The target is a RidA family protein from Gammaproteobacteria.

Target sequence: MNTQALYSNVRMSQTLVHQDMVYLAGRFADSAPLENDLREQADNILMAIERLLIEAGTDKTRLLSATIYLKNIEADIEAMDLIWKQWLPEGVTPARATLEADALKPDILVEVAIIATL

Starting minibinder sequence: GAGPFNVLVAAYGPDGRLEEVVNLRLTLDDRGRIEVTIRQALSLGPLPRRLRRAARRAVRRYARRGRRRRSDDDLEELKAVAEEIVEDIWEA

In silico complex, binder last:
């Protein structure tokens, strides 16, 4: 059974808002100057996520889940956990999965994908 | 720059319900080739989960064909490849 037999359409986007749900494509820090600096990459990503959530009509108090991909989970999970907890508002505890992922570009240490509600 | 490019591919059922979302990741490697991977797939509705399979097939087909064109703008090239893959997903 092909895609057209099952679905009415297929679309691509960077931000998807559907029935009070907000989905962000995974976000990376931009640029080589952030190489080898997890804190700078993560801060850059989290700032961008916050901006995108606000543009979509929500904010980081409405997070439902986050998937965090680390290039080297053994090296970076403790630091990333601290950065994440510091960034979240007090009392906000979205579901979180942290996974090790192969990066095709060696200077990328972290990627974050977000689901929130309006 | 030539940083990673992620795109959400959303499939909708006949009633307009969002059924499945697939996250495609595209990056330009050191040899100038575009690598495409599927990062995450979410099943949100009751229909069979076919989008991830279609995406996997489209990505594999793209890899066999290789790069079809070159652009001076790396981001524009990544977007064009993403569009090609999404069309292949829909037509599969």
């Amino acid at each position: 059974m092909n895609t057209q037999a099952l679905y009415s359409n297929v679309r691509m986007s960077q931000t998807l808002v559907h029935q009070d749900m907000v989905y962000l494509a995974g976000r990376f820090a931009d640029s080589a100057p952030l190489e080898n600096d997890l804190r700078e990459q993560a801060d850059n990503i989290l700032m961008a996520i916050e901006r995108l959530l606000i543009e979509a009509g929500t904010d980081k108090t409405r997070l439902l889940s986050a998937t965090i991909y680390l290039k080297n989970i053994e090296a970076d999970i403790e630091a990333m956990d601290l950065i994440w907890k510091q960034w979240l508002p007090e009392g906000v505890t979205p579901a979180r999965a942290t996974l090790e992922a192969d990066a095709l570009k060696p200077d990328i240490l972290v990627e974050v994908a977000i689901i929130a509600t309006l | 720059g030539a940083g990673p490019f992620n795109v959400l591919v959303a499939a909708y059922g006949p009633d307009g319900r969002l059924e499945e979302v697939v996250n495609l990741r595209l990056t330009l490697d050191d040899r100038g080739r575009i690598e495409v991977t599927i990062r995450q797939a979410l099943s949100l509705g009751p229909l069979p989960r076919r989008l991830r399979r279609a995406a996997r097939r489209a990505v594999r087909r793209y890899a066999r064909r290789g790069r079809r064109r070159r652009s001076d703008d790396d981001l524009e090239e990544l977007k064009a490849v993403a569009e090609e893959i999404v069309e292949d997903i829909w037509e599969a």

None of these binders has been made or assayed; all structures and binding effects are predictions.

## Trial 1: position 82

The change is A to F at position 82, in binder helix 2, where alanine rests against target M12. Should it be made, recognition of the target is predicted to deteriorate. The variant cannot be placed reliably, so its contacts are unknown; a phenyl ring may be too bulky here. The starting design remains the baseline.

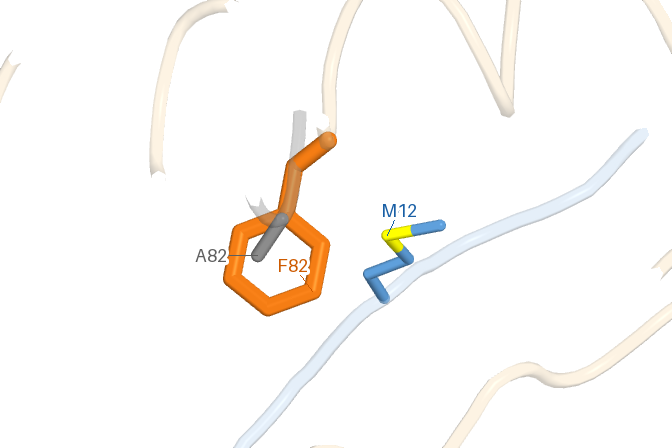
A to F at position 82 beside target M12, with the old side chain gray, the new one orange and target residues blue. These views use one predicted model apiece and draw its polar contacts as dashes; some don't hold up in repeat predictions, and the text doesn't count them.

## Trial 2: position 17

The change is R to Y at position 17, a binder loop site that only grazes target H18 and Q19. When it is introduced into the baseline, predicted binding is weakened. No dependable complex emerges, and the marginal original contacts do not explain the loss. Arginine stays.

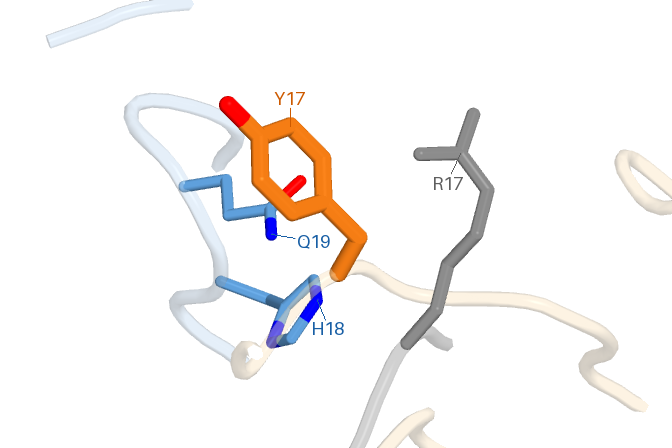
R to Y at position 17, overlaid on the baseline pose, near target H18 and Q19.

## Trial 3: position 8

Binder L8, in strand 1, pairs its backbone with target S13 and nestles against Y23, L24 and A25. The variant with L to R at position 8 is predicted to be strongly affinity-lowering. Its binding mode is unresolved, but burying a long, charged side chain in this hydrophobic patch is probably costly. Leucine is retained.

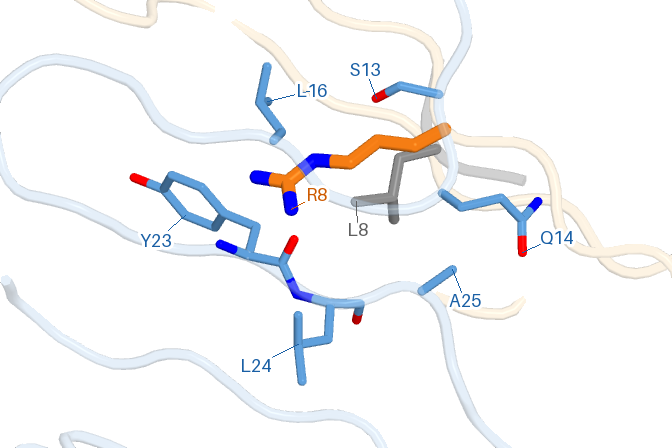
L to R at position 8, overlaid on the baseline pose, with target S13, Y23, L24 and A25.

## Trial 4: position 10

The change is A to E at position 10, where binder strand 1 pairs with the backbone of target R11 and touches L16. Compared with the baseline, this binder shows a loss of computed affinity and is set aside. Its placement is uncertain; a carboxylate plausibly suits the nonpolar L16 less than a methyl group does.

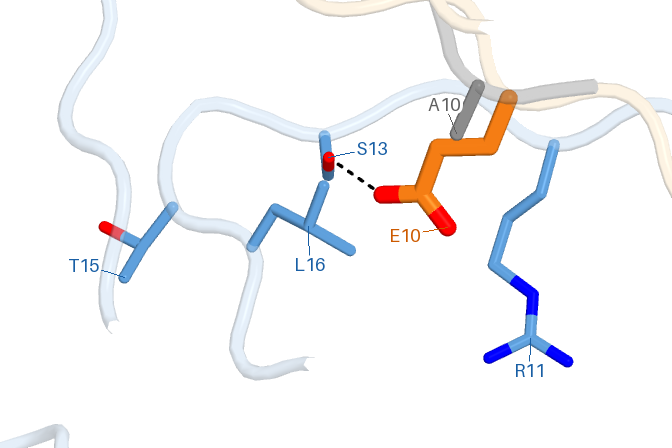
A to E at position 10, with target R11, S13, T15 and L16.

## Trial 5: position 18

The change is L to Q at position 18, a binder loop residue that lies against target L16, H18 and Y23 and makes a backbone hydrogen bond to H18. The modelled interaction loses much of its strength against the baseline. No reliable pose results, but a polar amide likely covers this largely nonpolar surface poorly. Leucine stays.

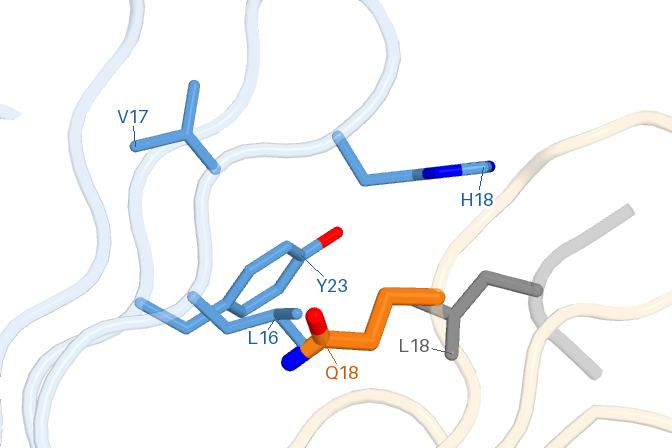
L to Q at position 18, overlaid on the baseline pose, with target L16, H18 and Y23.

## Trial 6: position 12

The change is Y to F at position 12, in binder strand 1. Tyrosine pairs its backbone with target S8 and S9's place in the strand, N9, and contacts N9, R11 and H18. The predicted binding outcome, relative to the baseline, is a gain, and the change is carried forward.

Phenylalanine keeps all these contacts, suggesting that the ring matters and the hydroxyl may only add a desolvation cost. Elsewhere, binder R50 reaches target M1, while binder L18 loses its hydrogen bond to target H18 and binder L51 leaves target V10.

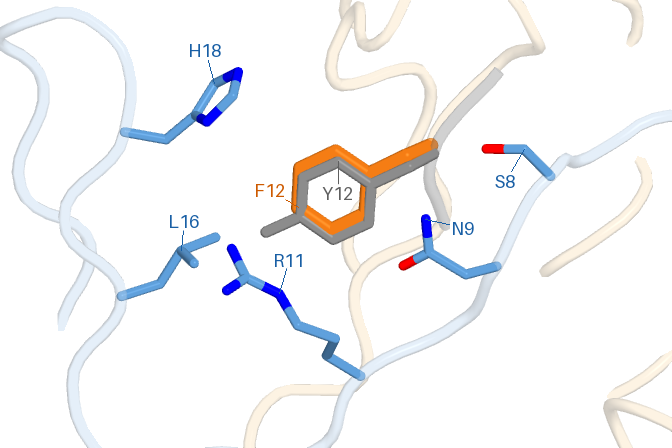
Y to F at position 12, with target S8, N9, R11 and H18.

## Trial 7: position 8

The change is L to I at position 8, the binder leucine seated on target Y23, L24 and A25. Should it be made, recognition is expected to deteriorate, so the baseline stands. Isoleucine keeps the local contacts and adds target L16, but binder N6 and R25 lose target F28, and binder L44 loses target Y23. Branching nearer the backbone may shift how the sheet sits.

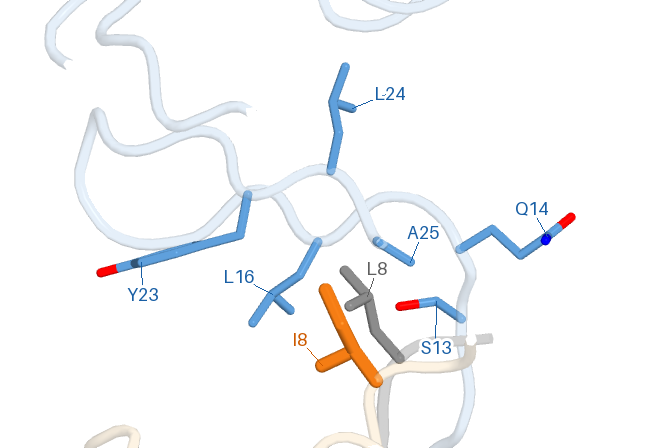
L to I at position 8, with target L16, Y23, L24 and A25.

## Trial 8: position 90

Binder W90, in helix 2, spans target T3, Q4 and Y7 through V10, with a backbone hydrogen bond to Q4. When W to L at position 90 is introduced, modelled binding is weakened. Leucine touches only Q4 and V10, and binder R50 no longer packs against target M1 and Y7. The broad indole probably covers this stretch better, and it is retained.

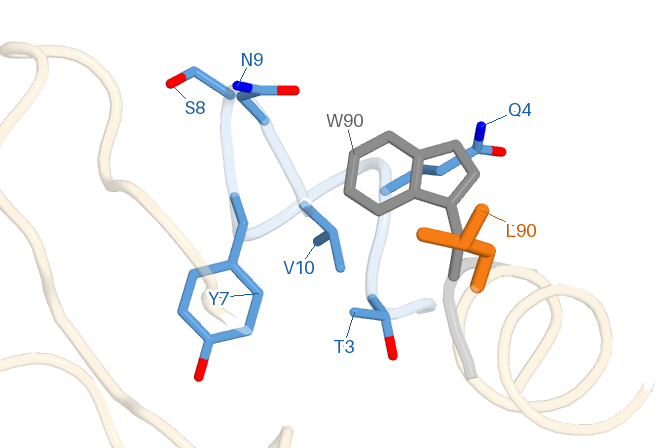
W to L at position 90, with target T3, Q4 and Y7 through V10.

## Trial 9: position 5

Binder F5, in strand 1, leans on target Q14. The variant with F to Y at position 5 is predicted to be affinity-enhancing and becomes the baseline. Tyrosine only brushes Q14, so the contacts do not account for the gain.

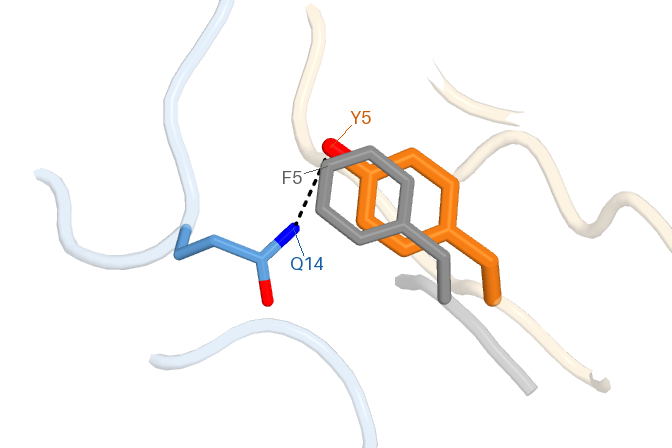
F to Y at position 5, beside target Q14.

## Trial 10: position 5

The change is Y to S at position 5, removing the binder ring that skims target Q14. Compared with the baseline, this binder shows a large loss of predicted affinity. Serine hydrogen-bonds to Q14, but binder N6 loses its backbone bond to that residue, and binder P4 and V7 lose target I108 and S13, respectively. An aromatic side chain may help position the strand. Tyrosine stays.

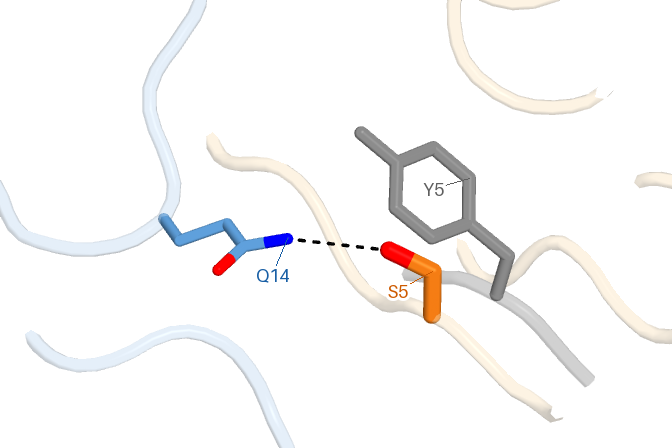
Y to S at position 5, beside target Q14.

## Trial 11: position 8

The change is L to K at position 8, where the binder meets target Y23, L24 and A25. The computed interaction is far weaker than the baseline's, and the change is dropped. No trustworthy pose is obtained; as with arginine, charge in a hydrophobic site is the likely cause.

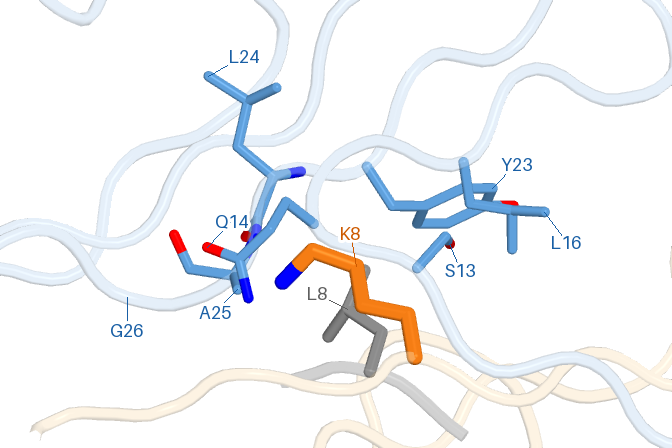
L to K at position 8, overlaid on the baseline pose, with target Y23, L24 and A25.

## Trial 12: position 91

The change is E to D at position 91, in binder helix 2, where glutamate scarcely reaches target Q4. The predicted binding outcome is a wash, and the baseline is kept. Aspartate forms a hydrogen bond to Q4, perhaps worth little at an edge where water competes.

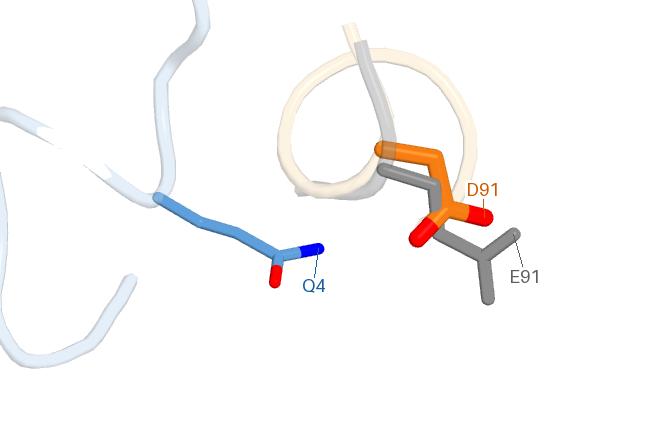
E to D at position 91, beside target Q4.

## Trial 13: position 1

The change is G to Q at position 1, where the binder's terminal glycine makes a backbone hydrogen bond to target K105. Should it be made, recognition is predicted to continue essentially unaltered. Glutamine holds no persistent target contact, suggesting that the original bond contributes little. Glycine remains.

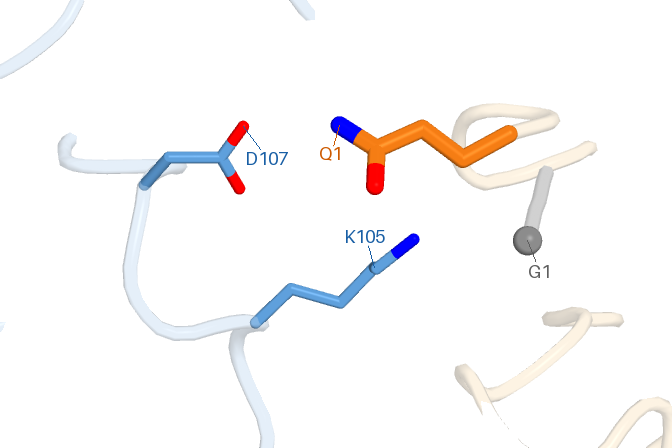
G to Q at position 1, with target K105 and D107.

## Trial 14: position 8

Binder L8 both pairs with the backbone of target S13 and covers Y23 through A25. When L to P at position 8 is introduced, predicted binding is greatly weakened, and leucine is kept. The complex is not confidently modelled. Proline lacks an amide hydrogen and restricts the backbone, so it probably disrupts strand pairing.

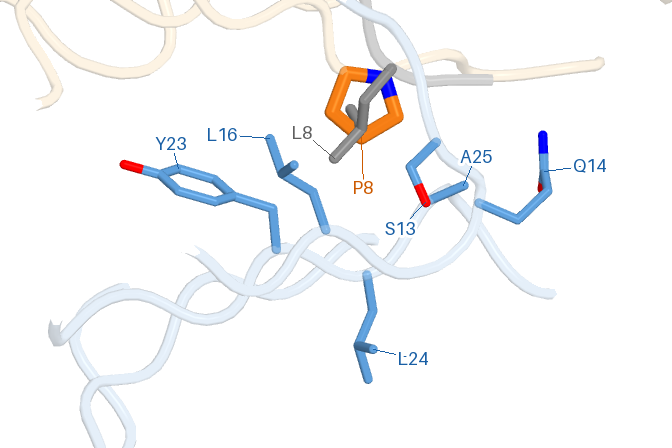
L to P at position 8, with target S13, Y23, L24 and A25.

## Trial 15: position 89

Binder I89, in helix 2, makes a backbone hydrogen bond to target T3. The variant with I to V at position 89 is predicted to be strongly affinity-enhancing and becomes the baseline.

Valine keeps that bond, and the differences lie elsewhere. Binder V21 now meets target L16 and Y23, and binder R50 hydrogen-bonds to target T3. Binder E19 and L47 lose target Y7, and binder L42 loses target Y23. The smaller side chain may let the binder settle differently, although the local contact does not explain so large an effect.

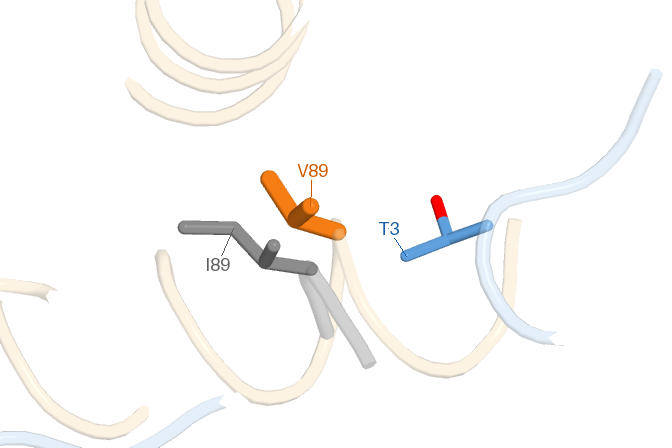
I to V at position 89, beside target T3.

## Trial 16: position 91

The change is E to R at position 91, reversing the charge of a binder residue in marginal contact with target Q4. Compared with the baseline, this binder shows essentially no change in predicted affinity. Arginine likewise only grazes Q4, suggesting that charge matters little here. Glutamate stays.

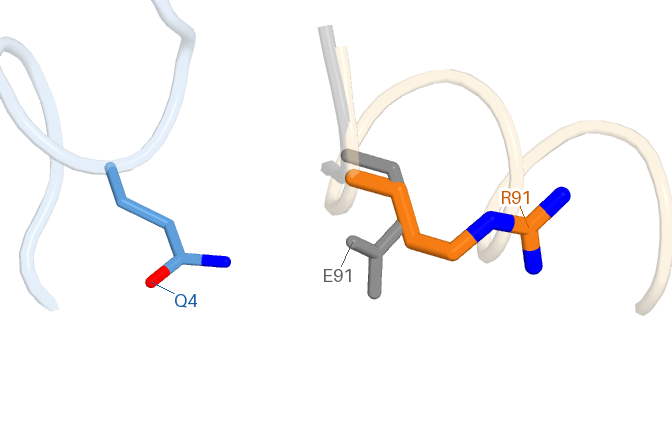
E to R at position 91, beside target Q4.

## Overall design and target preferences

The best design carries Y to F at position 12, F to Y at position 5 and I to V at position 89. Its interface is confidently modelled, and its predicted binding is far better than that of the start.

Final sequence: GAGPYNVLVAAFGPDGRLEEVVNLRLTLDDRGRIEVTIRQALSLGPLPRRLRRAARRAVRRYARRGRRRRSDDDLEELKAVAEEIVEDVWEA

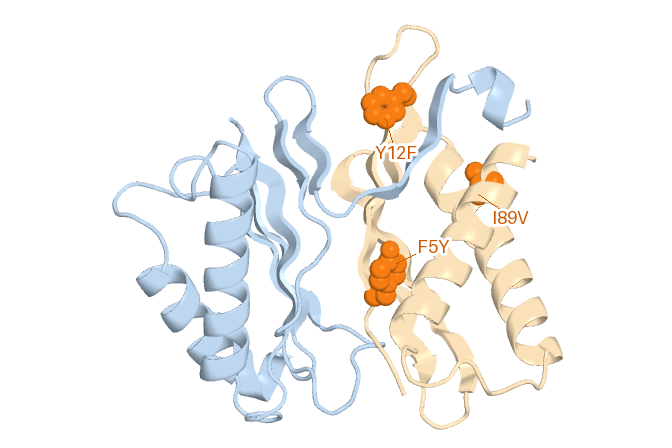
The whole final complex, with the target pale blue, the binder pale orange and side chains that differ from the start as orange spheres.

The predictions favor a binder strand whose positions 8, 10 and 12 pair with the backbone of target S13, R11, S8 and N9, with nonpolar side chains covering the patch around target L16 and Y23. Leucine is preferred at binder positions 8 and 18, alanine at 10 and phenylalanine at 12. Position 5 favors an aromatic residue, tyrosine most, despite little direct contact. In helix 2, the preferences are a broad tryptophan at 90, valine over isoleucine at 89 and alanine over phenylalanine at 82. Binder N6, R25 and R39 make polar contacts with target E111 in the final model, though no trial tests them.

The predictions argue against positive charge, proline or even isoleucine at binder position 8, and against glutamate at 10, tyrosine at 17, glutamine at 18 and serine at 5. The changes tried at positions 1 and 91 make little difference, and an added hydrogen bond does not by itself signal better predicted binding.